How does a binder grip a surface that mixes aromatic rings, scattered charges and a glycine-containing loop? Rings offer nonpolar packing, charges need suitable partners, and glycines leave backbone open to hydrogen bonding. That is the problem posed by this site on a DUF551 domain-containing protein from Martelella, and the binder is a nanobody.

Target sequence: MNGWNFDISAAPQGRHSISTYKTNAGETRERRDFVPEKVWIATKCEKVFPSYRLENGRWGGLATGEEPIAWMPYEVPVHPNSLQEDAA

Starting nanobody: QVQLVESGGGSVQAGGSLRLSCAASGSTSSIEGLGWFRQAPGKEREGVAALVISLDRTYYADSVKGRFTVSLDNAKNTVYLQMNSLKPEDTALYYCAANDVLAGNVFDPGEYAYWGQGTQVTVSA

This is the structural model for those sequences.
């Protein structure tokens, strides 16, 4: 299981955040939004791409026939010099 | 509430190109999924192309891959469908659709809460 987690139900679902917006009348209002956590998924049809779990446990952004079977954390590679800057 | 208005439809000969636009207005800041659907006479509405904003992923029906391109201009709240190498079988009423909360299949019309009125595309042989 080379980095893949096959317990699809264990994938993180994200967090809630509070944001503000203005109405057409200029009134400032708050809304509570769910901010999903992006992960890599692998599908039964052998595709790999980023997705996220929603609050209800469903997955976002699937095409027909794409069924998640595994996930792994979404990590953006860092430039090698960034790994050295703390030593300077 | 979100309002969607399509434009750019028309008549073109096979092999030609059209660019459809879908302008979104209202409470658009939380829109995550954008889709283009089409319905030809006597057929069910089908998904053509879609975009999921936070995933930066575009989706295409097999029948349009390599010919159609969906894109988003966030500054104008407008999604586009560039249609190249058009064929008579692309003739349909084209709809723009949007949703705040994304779940499941991007080509399922049931996943979209907001719909435009449609713009006609007619491709002659």
């Amino acid at each position: 299981m080379n980095g893949w987690n096959f317990d699809i139900s264990a994938a993180p679902q994200g967090r809630h955040s509070i944001s503000t917006y203005k109405t057409n009348a200029g009134e400032t209002r708050e809304r509570r939004d769910f901010v999903p956590e992006k992960v890599w998924i692998a599908t039964k049809c052998e595709k790999v791409f980023p997705s996220y779990r929603l609050e209800n446990g469903r997955w976002g952004g699937l095409a027909t026939g794409e069924e998640p079977i595994a996930w792994m954390p979404y990590e953006v590679p860092v430039h090698p010099n960034s790994l050295q800057e703390d030593a300077a | 509430q979100v309002q969607l208005v399509e434009s750019g439809g028309g008549s073109v000969q096979a092999g030609g190109s059209l660019r459809l636009s879908c302008a979104a207005s209202g409470s658009t800041s939380s829109i995550e999924g954008l889709g283009w659907f089409r319905q030809a006479p006597g057929k069910e509405r089908e998904g053509v192309a879609a975009l999921v904003i936070s995933l930066d992923r575009t989706y295409y029906a097999d029948s349009v891959k390599g010919r159609f391109t969906v894109s988003l201009d966030n500054a104008k709240n407008t999604v586009y469908l560039q249609m190249n190498s058009l064929k008579p079988e692309d003739t349909a009423l084209y709809y723009c659709a949007a949703n705040d909360v994304l779940a499941g299949n991007v080509f399922d019309p049931g996943e979209y809460a907001y719909w435009g009125q449609g713009t006609q595309v007619t491709v002659s042989a």

Numbering runs sequentially along each chain, without an antibody numbering scheme. All structures here are computed, and each change in binding reflects how a structure prediction model rates the variant's interface, with nothing measured.

The site comprises target strand residues Lys47 and Phe49 to Tyr52, plus loop residues Lys38, Leu54, Arg58 to Thr64, and Glu66. Mutations are always in the binder, mostly in its loops CDR1, CDR2 and CDR3. Each trial modifies the best design so far, called the incumbent, and is compared with it.

Problem 1. What follows from changing serine 30 to glutamate, leucine 55 to serine and alanine 103 to tyrosine? Ser30 (CDR1) has no steady contact, Leu55 (CDR2) lies against target Lys38, Pro50, Ser51 and Tyr52, and Ala103 (CDR3) meets target Arg58.

Solution. The variant is far less likely to bind, by the model, which cannot place it reliably. Lost leucine packing or crowding by tyrosine could be responsible, but the trial cannot separate them.

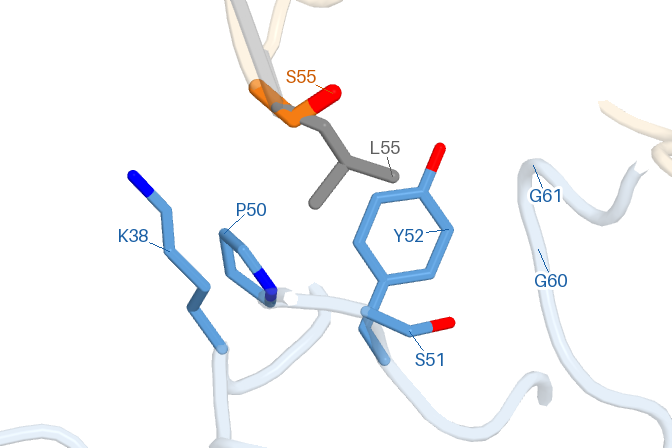
Leucine 55 to serine near target Lys38, Pro50, Ser51 and Tyr52, overlaid on the earlier pose, with the old side chain gray, the new one orange and target residues blue. Here and below, any dashes link polar atoms that lie close in one sampled model; only those that persist from model to model count as bonds in the text.

Problem 2. In CDR2, how do valine 52 to serine, isoleucine 53 to arginine and arginine 57 to tyrosine fare? Val52 grazes target Tyr52 and Gly61, and Ile53 has no lasting contact. Arg57 rests on target Phe49, hydrogen bonds to the Gly61 backbone and forms a salt bridge with Glu66, close to the like-charged Lys47.

Solution. Predicted affinity is higher, and all three mutations carry forward. Tyr57 packs against target Phe49 and Pro50, while binder Ser52 and Arg53 make no steady contact. Elsewhere, binder Ser54 switches its hydrogen bond from target Lys38 to Tyr52, which binder Leu102 now also touches, and binder Tyr59 loses its bond to target Gly61. Ring packing may help, though the credit remains shared.

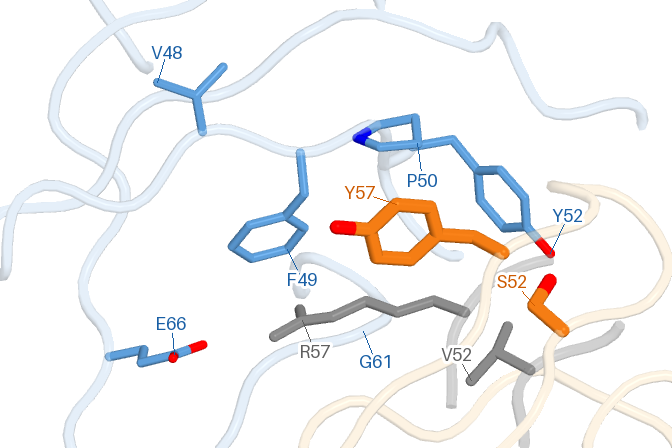
Arginine 57 to tyrosine and valine 52 to serine, with target Phe49, Pro50, Tyr52, Gly61 and Glu66.

Problem 3. Glu111 in CDR3 forms a salt bridge with target Arg58. What does glutamate 111 to leucine do?

Solution. It is predicted to be severely damaging, leaving no dependable pose. Leucine cannot pair with arginine's charge, so the salt bridge probably helps anchor CDR3.

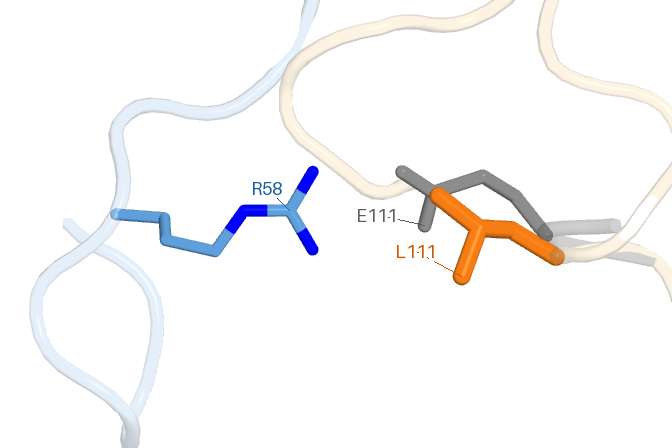
Glutamate 111 to leucine beside target Arg58, overlaid on the earlier pose.

Problem 4. Glu32 in CDR1 hydrogen bonds to target Tyr52. How does glutamate 32 to valine compare?

Solution. Predicted affinity is about the same, and the incumbent stays. Valine only brushes target Tyr52, while binder Ser54 gains packing against that ring. The glutamate's bond appears dispensable.

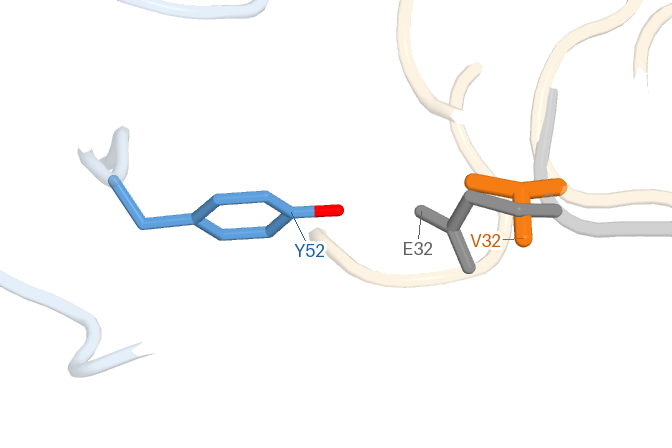
Glutamate 32 to valine beside target Tyr52.

Problem 5. Asn105 in CDR3 touches target Ala63 and hydrogen bonds to Thr64. What comes of asparagine 105 to leucine?

Solution. The variant is predicted to bind more tightly and becomes the incumbent. Leu105 now lies against target Leu62, although binder Phe107 loses contact with target Ala63. Nonpolar contact between leucines plausibly outweighs an exposed hydrogen bond, for which water competes.

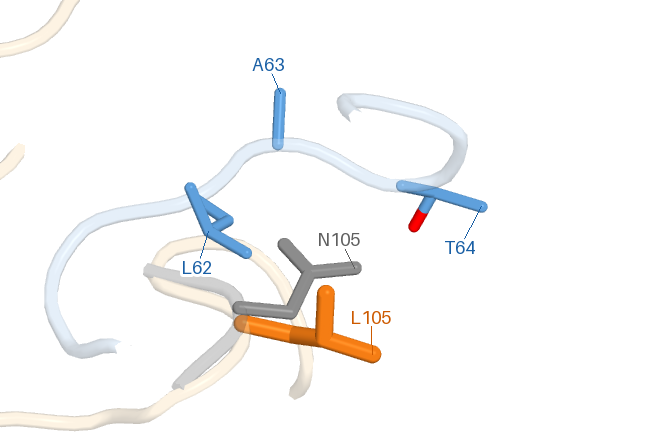
Asparagine 105 to leucine, with target Leu62, Ala63 and Thr64.

Problem 6. What about serine 54 to aspartate, leucine 55 to phenylalanine and leucine 105 to aspartate? Ser54 hydrogen bonds to target Tyr52, Leu55 covers target Lys38 and Pro50 to Tyr52, and Leu105 meets target Leu62.

Solution. This combination ranks far lower, with no trustworthy pose. A charge beside target Leu62 or a bulky ring against the strand may fit poorly, but neither is tested alone.

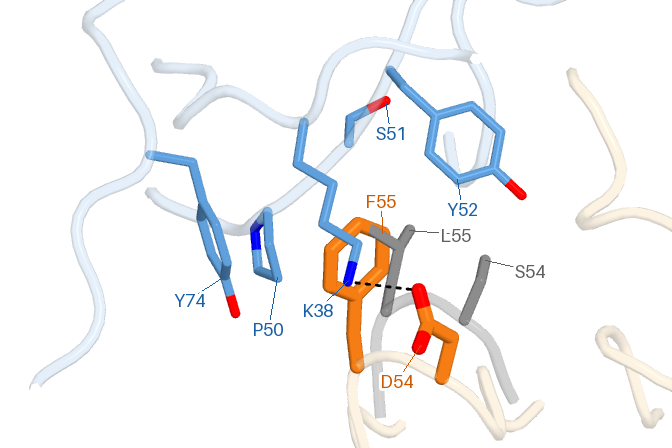
Leucine 55 to phenylalanine and serine 54 to aspartate, with target Lys38, Pro50, Ser51 and Tyr52.

Problem 7. Tyr59 in CDR2 rests on target Gly61. What is the effect of tyrosine 59 to histidine?

Solution. By the model, binding is much less likely, and the pose becomes uncertain. The smaller, more polar ring may cover the glycine less well.

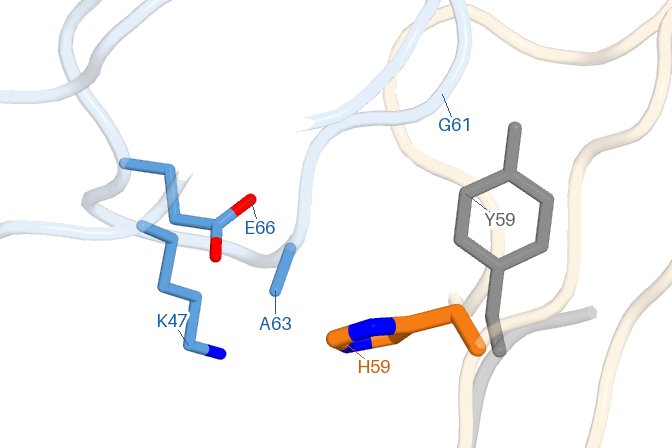
Tyrosine 59 to histidine near target Gly61, Ala63 and Glu66, overlaid on the earlier pose.

Problem 8. How do serine 54 to aspartate, valine 101 to phenylalanine and leucine 102 to valine act together? Ser54 hydrogen bonds to target Tyr52. In CDR3, Val101 has no steady contact and Leu102 packs against target Tyr52 and Gly60.

Solution. Predicted affinity is far lower. Yet Asp54 keeps the bond and adds packing on target Tyr52, Val102 keeps leucine's partners, and Phe101 gains none. Binder Leu55 loses target Pro50, but the contacts hardly explain so large a drop.

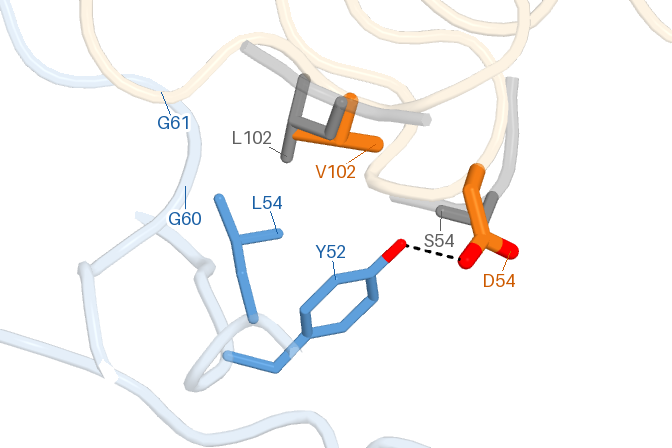
Leucine 102 to valine and serine 54 to aspartate, with target Tyr52, Leu54, Gly60 and Gly61.

Problem 9. Tyr57 lies against target Phe49 and Pro50. What happens with tyrosine 57 to arginine, the starting residue?

Solution. The variant is predicted to bind more weakly. Arg57 keeps target Phe49, gives up Pro50, and regains the Gly61 backbone bond and Glu66 salt bridge. Binder Ser54 and Tyr59 also recover their bonds to target Lys38 and Gly61. More polar contacts are thus no guarantee: in this background, lost packing and repulsion from target Lys47 may outweigh them.

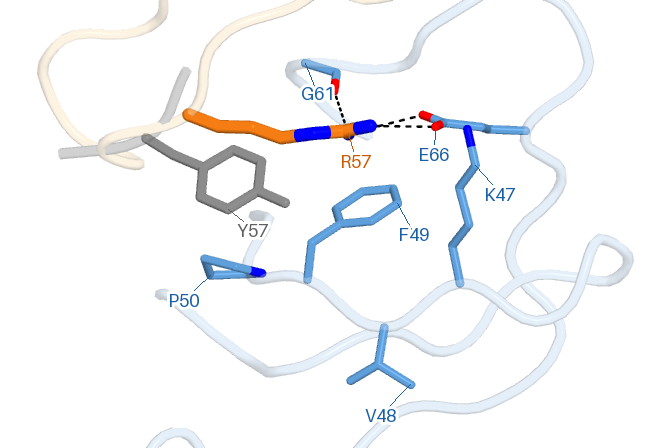
Tyrosine 57 to arginine, with target Lys47, Phe49, Pro50, Gly61 and Glu66.

Problem 10. Val106 in CDR3 touches target Gly61 and hydrogen bonds, backbone to backbone, with Leu62. Where does valine 106 to methionine rank?

Solution. It ranks lower. Methionine keeps the same contacts, so they offer no explanation. Valine's branched side chain may better support the extended backbone that such pairing needs.

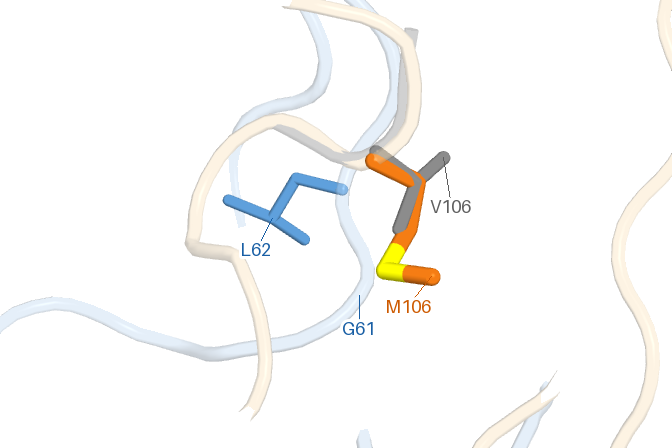
Valine 106 to methionine, with target Gly61 and Leu62.

Problem 11. With Tyr59 still resting on target Gly61, what does tyrosine 59 to leucine bring?

Solution. The mutation is predicted to be very damaging, and no reliable pose emerges. Nonpolar character alone seems insufficient here; leucine may lack the reach or shape to cover the glycine.

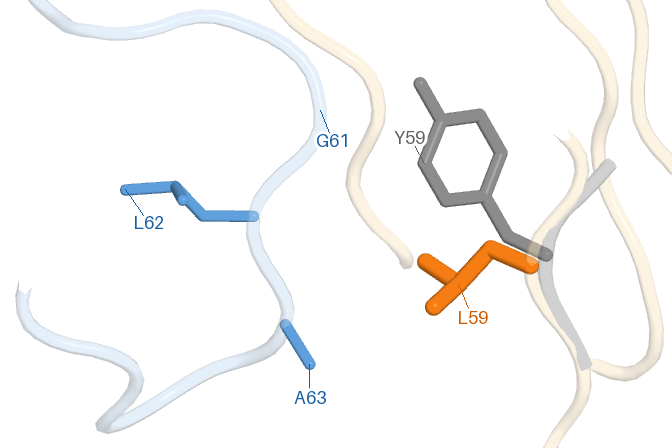
Tyrosine 59 to leucine near target Gly61, Leu62 and Ala63, overlaid on the earlier pose.

Problem 12. What results from tyrosine 59 to phenylalanine, leucine 105 to phenylalanine and valine 106 to aspartate? Tyr59 and Val106 touch target Gly61, while the Leu105 side chain and Val106 backbone engage target Leu62.

Solution. The design ranks much lower and lacks a convincing pose. Aspartate would put a charge against the target's backbone, a plausible penalty, though either phenylalanine could contribute.

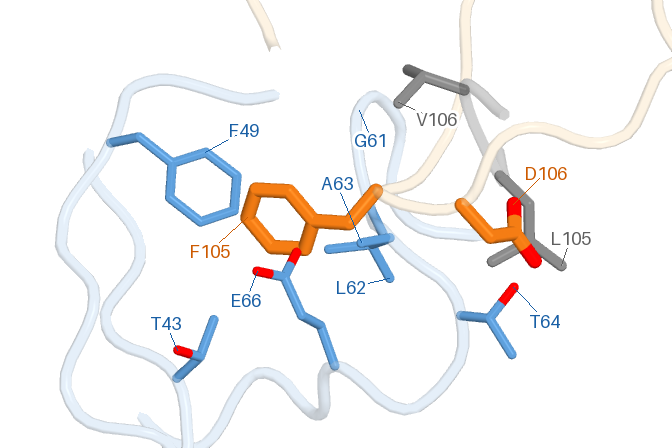
Leucine 105 to phenylalanine and valine 106 to aspartate near target Gly61, Leu62 and Ala63, overlaid on the earlier pose.

Problem 13. How does the model judge leucine 55 to methionine, tyrosine 59 to tryptophan and valine 106 to asparagine? Leu55 sits on target Lys38 and Pro50 to Tyr52, Tyr59 on Gly61, and Val106 along Gly61 and Leu62.

Solution. Binding is predicted to be far weaker, with the placement unresolved. Three packing side chains change shape at once, so none can be singled out.

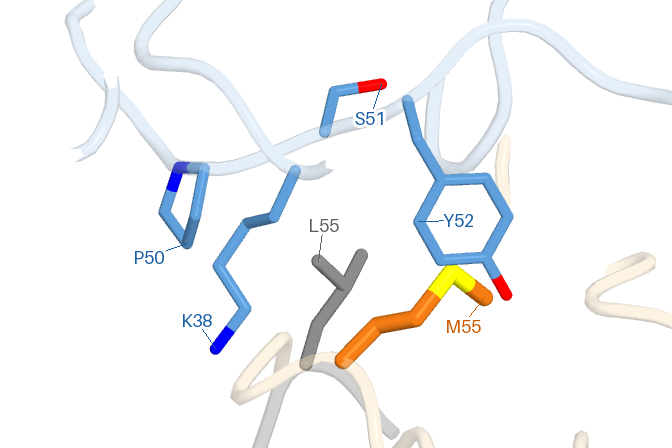
Leucine 55 to methionine near target Lys38, Pro50, Ser51 and Tyr52, overlaid on the earlier pose.

Problem 14. What do tyrosine 59 to phenylalanine, alanine 103 to serine and glutamate 111 to aspartate do? Tyr59 touches target Gly61, Ala103 pairs with that glycine's backbone, and Glu111 forms the salt bridge to target Arg58.

Solution. Though each mutation is chemically conservative, together they are predicted to be highly damaging, and the pose is unclear. The shorter aspartate might fall short of target Arg58, but the other changes cannot be excluded.

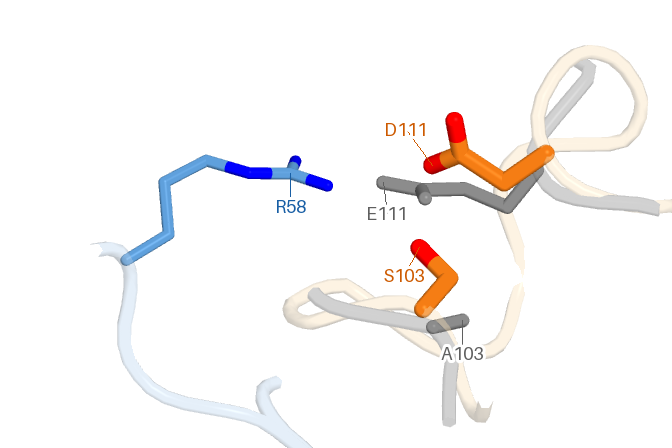
Alanine 103 to serine and glutamate 111 to aspartate near target Arg58, overlaid on the earlier pose.

Problem 15. What is the outcome of glutamate 32 to threonine, glycine 104 to serine and leucine 105 to glycine? Glu32 hydrogen bonds to target Tyr52, Gly104 in CDR3 pairs with the backbone of target Gly61 and Leu62, and Leu105 packs against that leucine.

Solution. The model finds binding far less likely and settles on no firm pose. Glycine at 105 removes a side chain and may loosen the loop, although this trial cannot assign the cause.

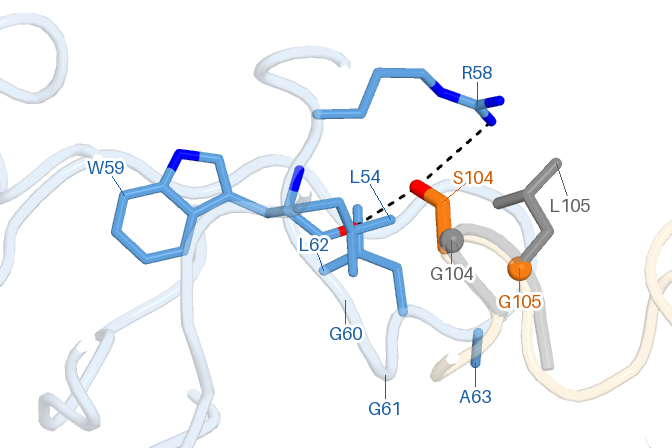
Glycine 104 to serine and leucine 105 to glycine, with target Arg58 to Ala63.

Problem 16. Leu102 packs against target Tyr52 and Gly60. How does leucine 102 to threonine fare?

Solution. Predicted affinity is much lower, with no secure pose. Threonine is shorter and more polar, and like the valine in trial 8 it branches close to the backbone. Leucine's nonpolar reach probably suits this spot.

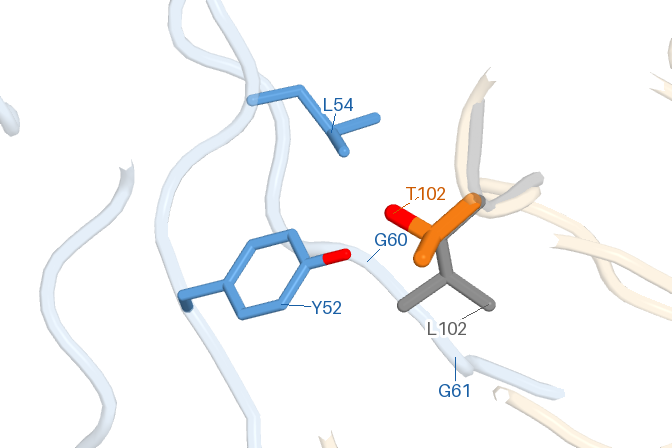
Leucine 102 to threonine near target Tyr52, Leu54, Gly60 and Gly61, overlaid on the earlier pose.

Problem 17. What follows from glycine 33 to threonine, tyrosine 57 to arginine and glycine 104 to serine? Gly33 (CDR1) has no steady contact, Tyr57 lies on target Phe49 and Pro50, and Gly104 pairs with the backbone of target Gly61 and Leu62.

Solution. The set is predicted to be advantageous and becomes the incumbent. Ser104 keeps the backbone pairing, packs against target Arg58 and hydrogen bonds to the Trp59 backbone. Arg57 resumes its contacts from trial 9, and Thr33 makes no steady contact. Binder Ser54 and Tyr59 regain their bonds to target Lys38 and Gly61, binder Leu102 reaches target Leu54, and binder Leu105 largely leaves target Leu62.

Since Arg57 alone ranks lower, the gain likely depends on Ser104, Thr33 or the combination. Serine's new contacts are suggestive, but it also appears in the poorly ranked trial 15.

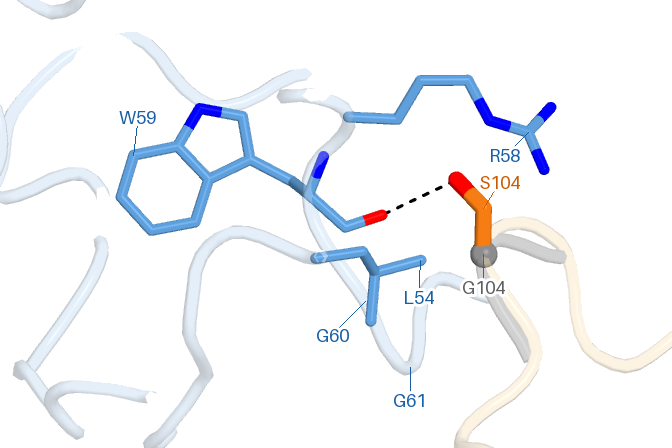
Glycine 104 to serine, with target Leu54, Arg58, Trp59, Gly60 and Gly61.

Problem 18. What about glutamate 32 to glycine, arginine 57 to lysine and leucine 105 to phenylalanine? Glu32 and Leu105 now just skim target Tyr52 and Leu62, respectively, while Arg57 engages target Phe49, Gly61 and Glu66, near Lys47.

Solution. The variant ranks far lower and cannot be placed with confidence. Lysine keeps the charge but lacks arginine's flat, hydrogen-bonding head, one possible cause among three.

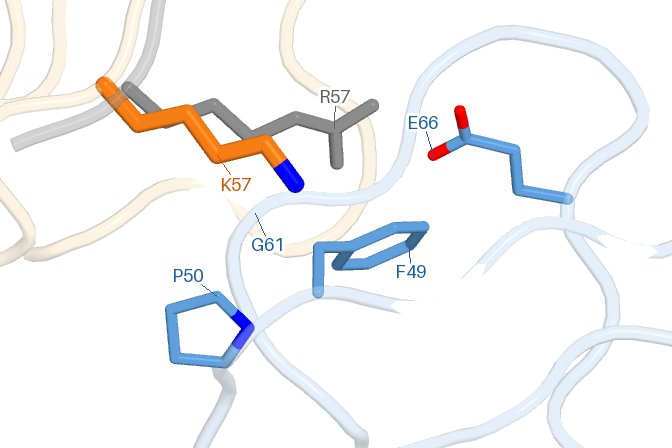
Arginine 57 to lysine near target Phe49, Pro50, Gly61 and Glu66, overlaid on the earlier pose.

Problem 19. Tyr59 now both rests on target Gly61 and hydrogen bonds to its backbone. What does tyrosine 59 to methionine do?

Solution. It is predicted to be tolerated, ranking about level, so the incumbent stays. Met59 loses the bond but packs against target Gly61 and Ala63. Binder Val106 adds packing on target Leu62 and Ala63, and binder Phe107 also meets Ala63. Methionine's length and flexibility may supply coverage that histidine and leucine cannot, although those were tested in an earlier background.

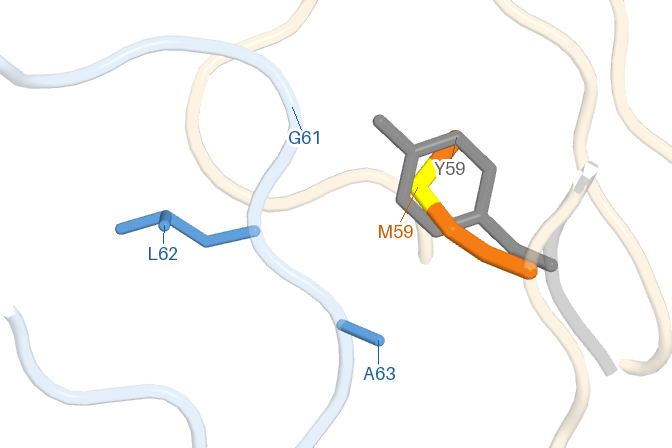
Tyrosine 59 to methionine, with target Gly61, Leu62 and Ala63.

The best design overall comes from trial 17. It differs from the start by Thr33, Ser52, Arg53, Ser104 and Leu105, and ranks far higher, with a moderately confident predicted interface.

Final nanobody: QVQLVESGGGSVQAGGSLRLSCAASGSTSSIETLGWFRQAPGKEREGVAALSRSLDRTYYADSVKGRFTVSLDNAKNTVYLQMNSLKPEDTALYYCAANDVLASLVFDPGEYAYWGQGTQVTVSA

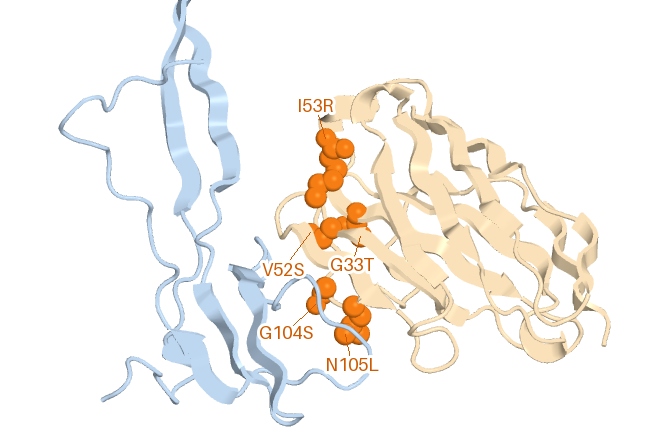
The whole final complex, with the target pale blue, the binder pale orange and the side chains that differ from the start as orange spheres.

For this target, the predictions favor a CDR3 that pairs its backbone with target Gly61 and Leu62 through positions 103, 104 and 106. They favor leucine at 102 against target Tyr52 and Gly60, compact valine at 106, and glutamate at 111 opposite target Arg58. Serine at 104 adds a bond to the target's Trp59 backbone, though its benefit is never isolated. Leucine outranks asparagine at 105, even though its contact later fades.

In CDR2, the favored designs keep serine at 54 to bond with target Lys38 and Tyr52, and leucine at 55 across target Pro50 to Tyr52, although both are only ever changed in groups. Position 57 covers target Phe49 with tyrosine or arginine, depending on the background. Position 59 suits a long side chain over target Gly61, either tyrosine or, in the final design's background, methionine.

The predictions most clearly disfavor removing the charge at 111, placing threonine at 102 or methionine at 106, and using histidine or leucine at 59. They also caution against judging a mutation by its hydrogen bonds alone, or assuming that its effect carries over to another background.